User: The target is a DUF4136 domain-containing protein from Bacteroidota.

Target sequence: MKLTFQKVFLSAFVFSSFFLFSGCNPSFGYSLKGISIPADVKTFYVELFGNQAPAAVPTLPRDFTEKLKDKIRRESNLKYNDTEPDIEFSGYIAAFNVTAEAPKAGEEIGFNKLAITVSVEFTNNKDEKANWKQQFSFDDFFAPDQNLLDVQDNLINNITDELTDRIFNKAFTNW

Starting minibinder: SEEQKRKRKLKAEARKVMNNPNQSDQARAMAQKVLQFMVMRRDDVDEEEFQAKLQPLVDILDYYANQ

Structure prediction before any mutation:
């Protein structure tokens, strides 16, 4: 009888300690700071992006669209709805530019820069006051002796990762 | 606003056609063209000019979708 009672007491103590540790879940605090979505918004849609940048690779509008869609699916609780969504993202590739950059202090040669600009329209079909349209720009660098065609897929991936992060933050963290 | 309601309704109709495998290739392609025209609206185009260019595309979509 004594040994059985002692085991029950130790189990109750461990269970209480586990319950207290569960109360400090970082994801709960993260939800309060990171994402704020109105309770009446359950579904989203991302329209295929258009292209207004002649130099952009032909696949960029589709790849950007899918990257943004996948980010929202992965990082929110919203469901994709392709007919009557609560919120919508749409837009186009506005610019795709390569420029030469002058050497910075302490550098012997300059760099080339790939810059991508997207125009994004956010529509809340339940609250027009939440609608916005904004351009987002980001760039990445490559060496002057590198061929753009050899490195552009990596540059595009890095730039579009940052652009989709900024779009997500604009839409979901500044409500 | 009435403008946002009309835009939303048109987009929903075009998406239904575009995503319907029983619709013809022409209807589905036209639905995508209508949606892309709306996405690519320039800020410097007034509403009357935009609607004048949009309406023929919508009319063609309606023709193909009702074949």
């Amino acid at each position: 009888m004594k040994l059985t009672f002692q085991k029950v007491f130790l189990s109750a103590f461990v269970f209480s300690s586990f319950f207290l540790f569960s109360g400090c879940n970082p994801s709960f605090g993260y939800s309060l700071k990171g994402i704020s979505i109105p309770a009446d918004v359950k579904t989203f849609y991302v329209e295929l992006f258009g292209n207004q940048a002649p130099a952009a690779v032909p696949t960029l509008p589709r790849d950007f669209t899918e990257k943004l869609k996948d980010k929202i699916r992965r990082e929110s609780n919203l469901k994709y709805n392709d007919t009557e969504p609560d919120i919508e993202f749409s837009g186009y590739i506005a610019a795709f530019n390569v420029t030469a950059e002058a050497p910075k202090a302490g550098e012997e040669i300059g760099f080339n820069k790939l810059a991508i600009t997207v125009s994004v329209e956010f529509t809340n079909n339940k609250d027009e006051k939440a609608n916005w349209k904004q351009q987002f720009s980001f760039d990445d660098f490559f060496a002057p002796d590198q061929n753009l065609l050899d490195v552009q897929d990596n540059l595009i991936n890095n730039i579009t990762d940052e652009l989709t992060d900024r779009i997500f933050n604009k839409a979901f963290t500044n409500w | 606003s009435e403008e946002q309601k009309r835009k939303r309704k048109l987009k929903a109709e075009a998406r239904k056609v575009m995503n319907n495998p029983n619709q013809s290739d022409q209807a589905r392609a036209m639905a995508q063209k209508v949606l892309q025209f709306m996405v690519m609206r320039r800020d410097d185009v007034d509403e009357e000019e935009f609607q004048a260019k949009l309406q023929p595309l919508v009319d063609i979509l309606d023709y193909y979708a009702n074949q």

All structures and binding effects here are computed, not measured.

Will the target be bound less tightly after R8→K + L35→Y?

Expert: Yes, less tightly, by prediction. In the starting binder, R8 in helix 1 hydrogen-bonds to the backbone of target N125, and L35 in helix 2 rests against target E47. The variant cannot be placed reliably, so its contacts offer no explanation. The start remains the baseline.

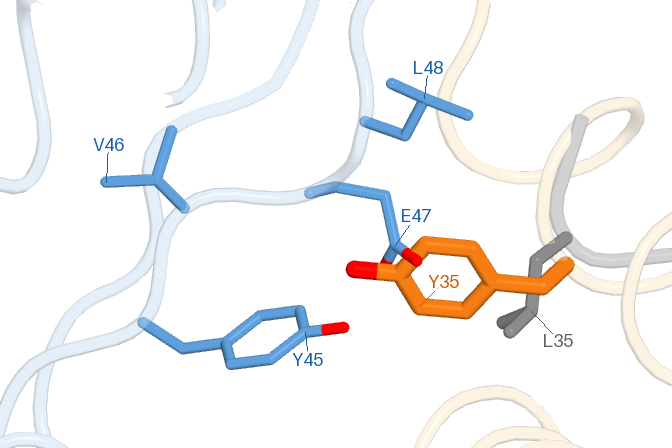
L35→Y laid onto the baseline pose near target Y45, V46, E47 and L48, with the old side chain gray, the new one orange and target residues blue. These views use one predicted model apiece and draw its polar contacts as dashes; the text goes by what most predictions agree on, which may be fewer bonds.

User: Is M18→R harmful or helpful?

Expert: Helpful, the prediction suggests. Binder M18, in helix 1, only grazes target Y45. Arginine hydrogen-bonds to that tyrosine and forms a salt bridge with target E47, so a long, positive side chain seems to suit this acidic patch. Nearby, binder A12 and R15 gain contacts, while N19 loses its hydrogen bond to target D82. R18 joins the baseline.

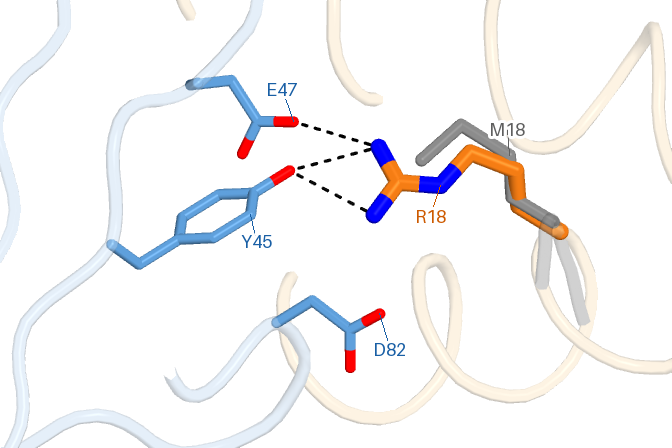
M18→R beside target Y45, E47 and D82.

User: What would you expect from Q4→K + V39→M?

Expert: Expect much weaker binding, likely. Binder Q4 hydrogen-bonds to target N131 and the N124 backbone, while binder V39 fits against target E47 and G91. Methionine may be too long there, but no dependable bound arrangement emerges, and either mutation could be responsible.

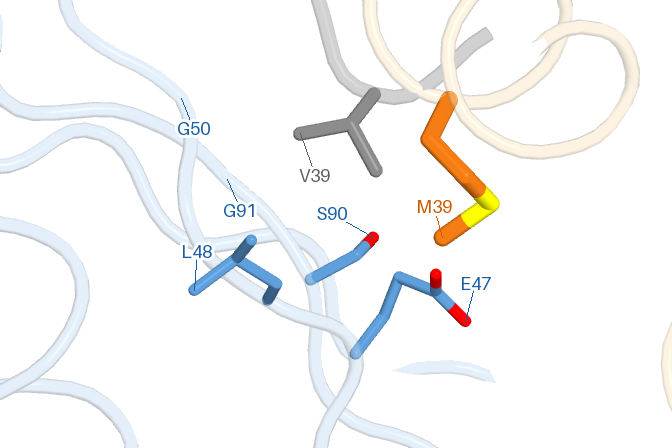
V39→M beside target E47, S90 and G91.

User: Will binding be less tight after R18→N + R42→E?

Expert: Yes, far less tight in the prediction. Binder N18 makes no lasting contact, giving up the bonds to target Y45 and E47. Loop position 42 only skims the target before and after. That points toward the loss of R18, though the charge reversal at 42 may contribute.

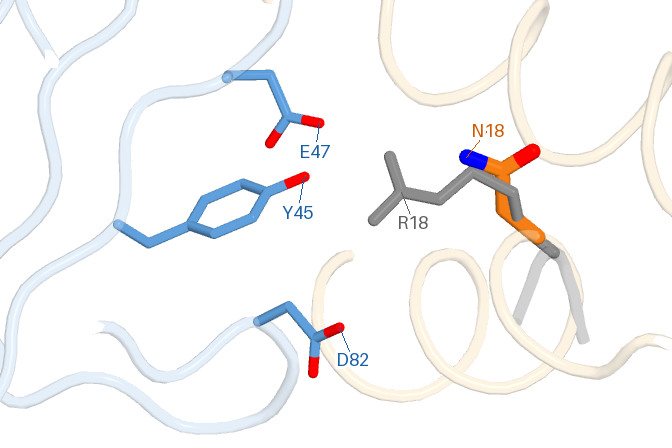
R18→N beside target Y45, E47 and D82.

User: Does R8→S + L35→T harm or help?

Expert: It apparently harms predicted binding. Binder R8 lies against target N125, which serine scarcely reaches, while T35 still meets target E47. Binder Q4, A12 and R15 also lose contacts, though R15 gains one with target D82. Helix 1 may be less well seated.

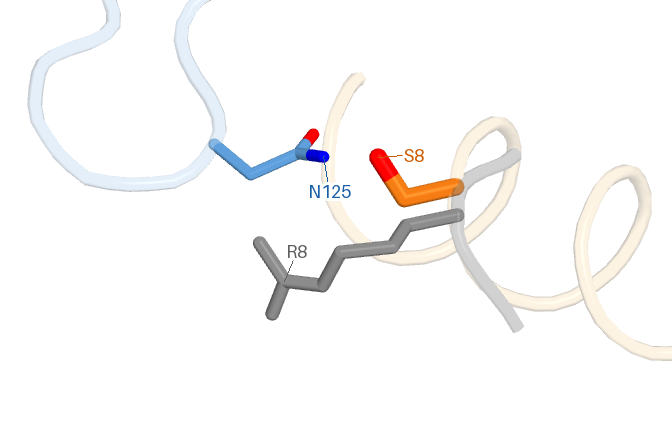
R8→S beside target N125.

User: What should I expect with R8→D + A12→I?

Expert: Expect far weaker binding, probably. In the baseline, these helix 1 residues touch target N125 and E84, respectively. The variant has no trustworthy placement. Aspartate may be unwelcome facing a generally acidic surface, but this pair does not separate its effect from isoleucine's.

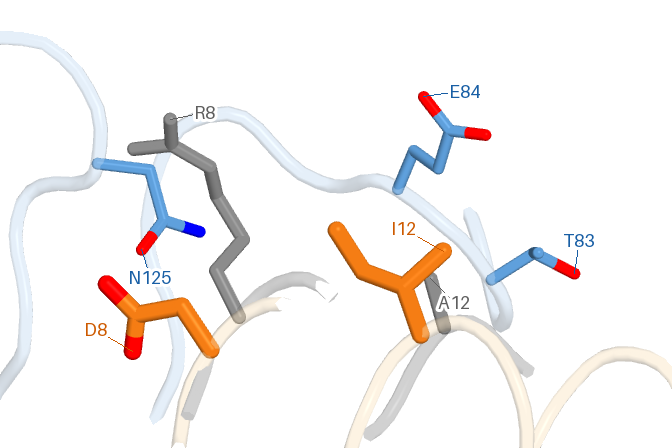
R8→D + A12→I beside target T83, E84 and N125.

User: Will the target be held less tightly after R15→N?

Expert: Yes, much less tightly, as modelled. Binder R15 forms salt bridges with target E47 and E88, leans on Y45 and T83, and hydrogen-bonds to the T83 backbone. This mutation alone leaves no convincing complex, presumably because asparagine has neither the charge nor the reach to span those glutamates.

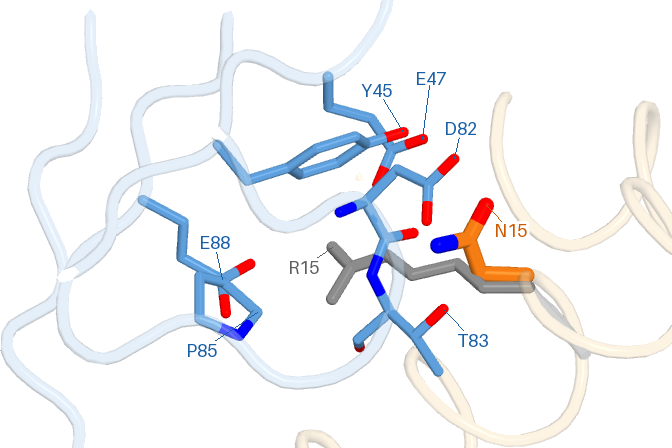
R15→N laid onto the baseline pose near target Y45, E47, T83 and E88.

User: Is L35→Q harmful or helpful?

Expert: Very harmful, according to the prediction. Binder L35 sits against target E47, and with glutamine the binding geometry becomes uncertain. Glutamate has a nonpolar stem beneath its charged tip, which leucine may cover better than a polar side chain can.

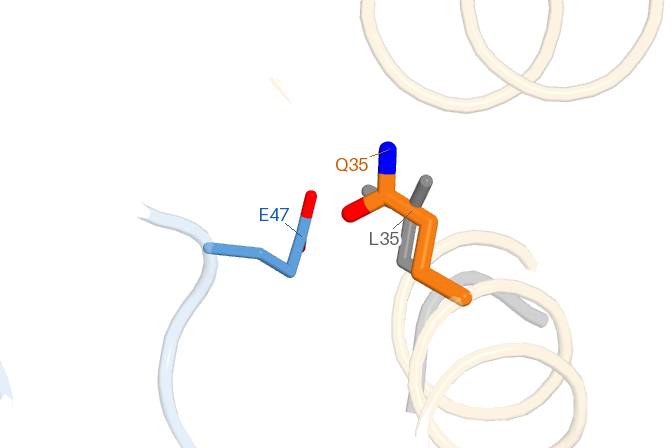
L35→Q beside target E47.

User: What would you expect if the binder carried Q4→F + R41→K?

Expert: Expect stronger binding, probably. Binder position 4 trades its hydrogen bonds for a ring lying against target T123, N125 and E128. In the binder's loop, R41 has a backbone hydrogen bond to target K133, whereas K41 only brushes Y92 and K133. Binder N19 gains hydrogen bonds to target D82 and T83, as R15 loses its own to T83. The ring's packing is a plausible cause, though not isolated. Both mutations enter the baseline.

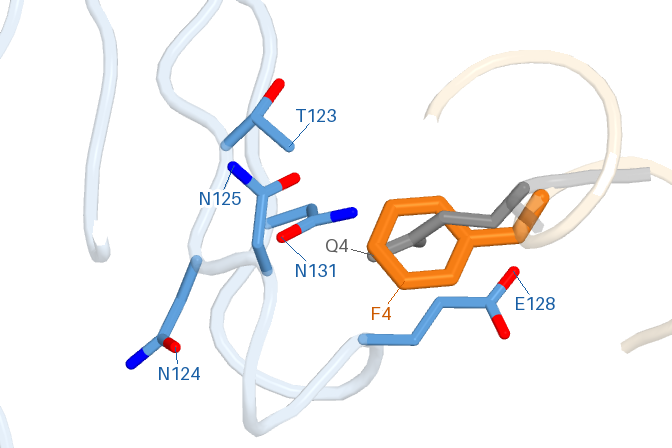
Q4→F beside target T123, N124, N125, E128 and N131.

User: Will the grip on the target loosen after N19→Y + V39→E?

Expert: Yes, it is predicted to loosen greatly. Binder N19 hydrogen-bonds to target D82 and T83, and binder V39 contacts target E47 and G91. With no reliable structure for the variant, the reasons are inferences: tyrosine may disrupt those bonds, and glutamate may repel E47.

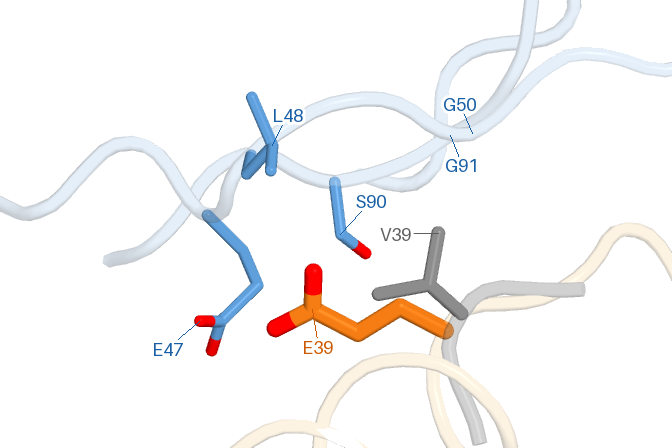
V39→E laid onto the baseline pose near target E47, S90 and G91.

User: Is F4→A + M40→T harmful or helpful?

Expert: Strongly harmful to computed binding, apparently. Binder F4 covers target T123, N125 and E128, while M40 in helix 2 nestles among target G50, N51, Q52 and Y92. Shrinking both probably removes packing at separate patches, although where this variant would sit is unclear.

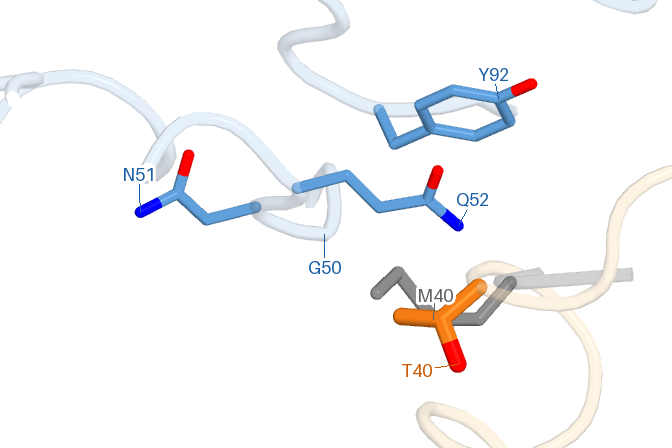
M40→T beside target G50, N51, Q52 and Y92.

User: What would you expect of R18→A + R42→L?

Expert: Expect much weaker binding, likely. Alanine cannot reproduce binder R18's bonds to target Y45, E47 and the D82 backbone, and binder R42's contact with target Q52 is also at stake. No clear pose emerges, but the result fits the earlier variant that replaces both arginines.

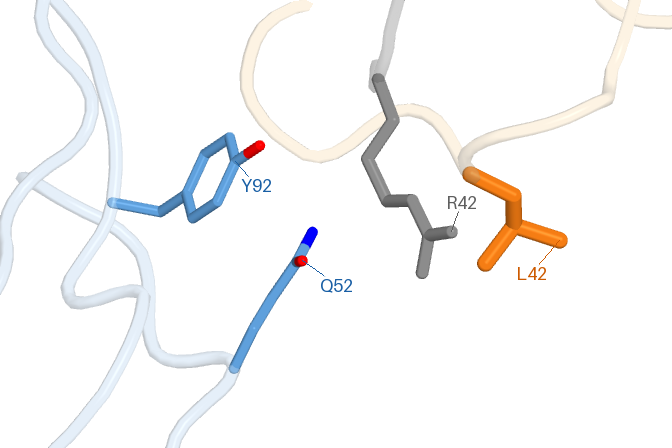
R42→L laid onto the baseline pose near target Q52 and Y92.

User: Will the target be bound less tightly after F4→Y + M40→L?

Expert: Yes, far less tightly, the prediction says. Binder Y4 gains a hydrogen bond to the target's N124 backbone and still touches E128, but leaves T123 and N125. Binder L40 keeps methionine's contacts except for target N51. Both swaps look conservative, so exact fit seems to matter at one or both sites, and the added bond does not compensate.

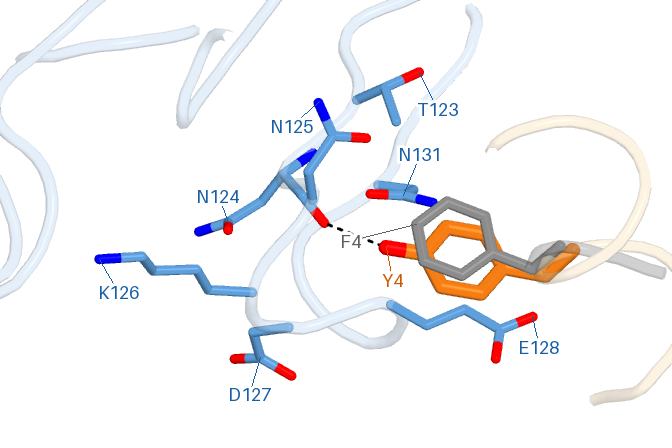
F4→Y beside target T123, N124, N125 and E128.

User: Does A12→I + Q36→M harm or help?

Expert: It apparently helps predicted binding. In helix 2, M36 gives up glutamine's hydrogen bond to the target's L48 backbone but stretches across L48, F49 and G50. Binder I12 touches target E84, as alanine does. Binder R15 regains its bond to the target backbone, while R8 and N19 lose theirs. Broader nonpolar packing may explain the gain, though neither mutation is tried alone. Both join the baseline, and since I12 is tolerated here, aspartate becomes the likelier culprit in R8→D + A12→I.

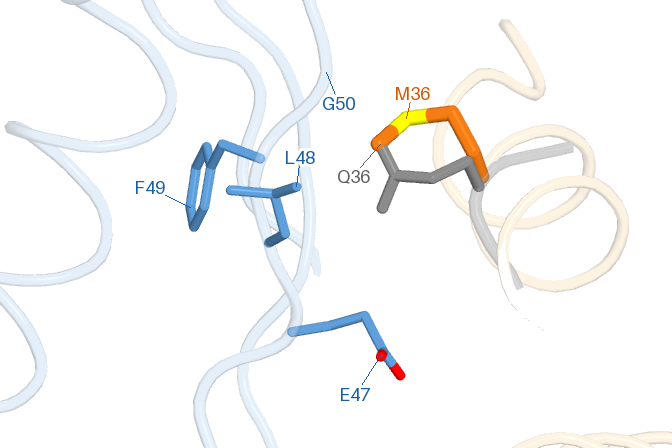
Q36→M beside target L48, F49 and G50.

User: What should I expect from R18→V + R42→P?

Expert: Expect weaker binding, likely. Neither new residue stays in touch with the target, so binder R18's bonds to Y45 and E47 disappear, along with R42's contact with Q52. Binder N19 and M40 also lose interactions, which a new contact between binder I12 and target T83 evidently does not offset.

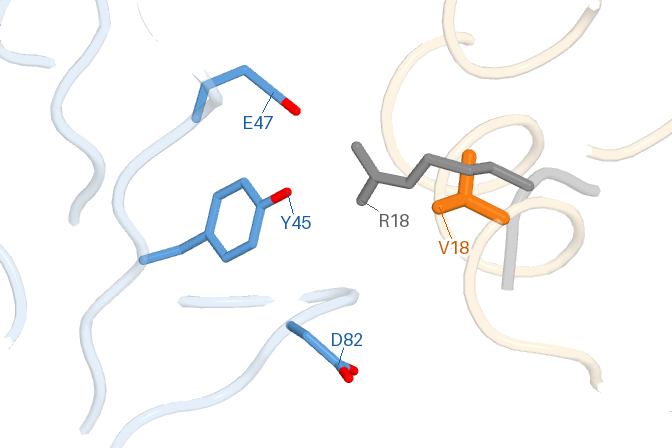
R18→V beside target Y45, E47 and D82.

User: Will binding be less tight after F4→N + D43→A?

Expert: Yes, far less tight, as computed. Binder N4 hydrogen-bonds to target E128 but no longer covers T123 and N125, and A43 forfeits the loop's salt bridge to target K133. Binder S1 and K16 lose contacts too, though N19 gains one. Lost packing and lost charge pairing may both matter. The baseline stands.

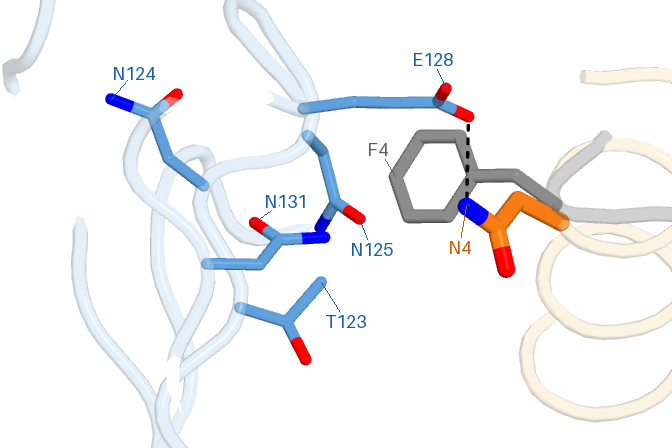
F4→N beside target T123, N125 and E128.

User: Which design ranks best overall?

Expert: The one carrying Q4→F + A12→I + M18→R + Q36→M + R41→K. It is predicted to bind far better than the start, with a confidently modelled interface.

Its sequence: SEEFKRKRKLKIEARKVRNNPNQSDQARAMAQKVLMFMVMKRDDVDEEEFQAKLQPLVDILDYYANQ

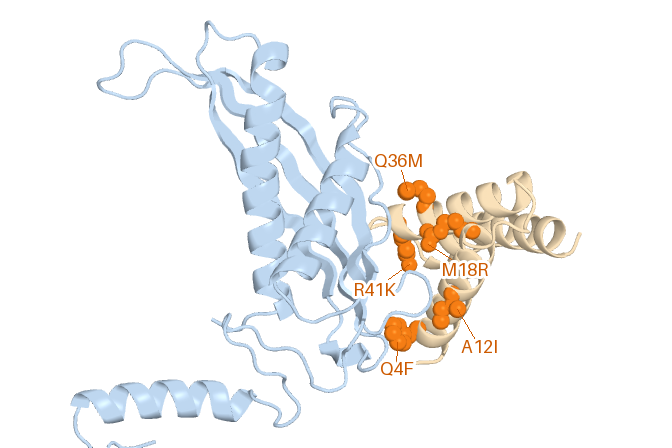
The whole final complex, with the target pale blue, the binder pale orange and side chains that differ from the start as orange spheres.

User: What does this target want from a binder?

Expert: The predictions favor long, positive side chains on helix 1, facing the target's acidic patch. Binder R15 pairs with target E47 and E88, and binder R18 with Y45 and E47, and each is supported by a single mutation. Binder K7 and K11 add salt bridges to target E121 and E88, but are never varied.

Around these, the predictions favor well-fitted nonpolar side chains: binder F4 against target T123, N125 and E128, and binder L35, M36, V39 and M40 along target E47 to Q52, G91 and Y92. They also favor keeping the binder's polar R8, N19 and D43. Except for L35, this evidence comes from paired mutations and is less certain.

They argue against shortening R15 or R18 and against making L35 polar. More tentatively, they disfavor acidic residues at binder positions 8 and 39, smaller ones at 4 and 40, and trading the packing at position 4 for a hydrogen bond.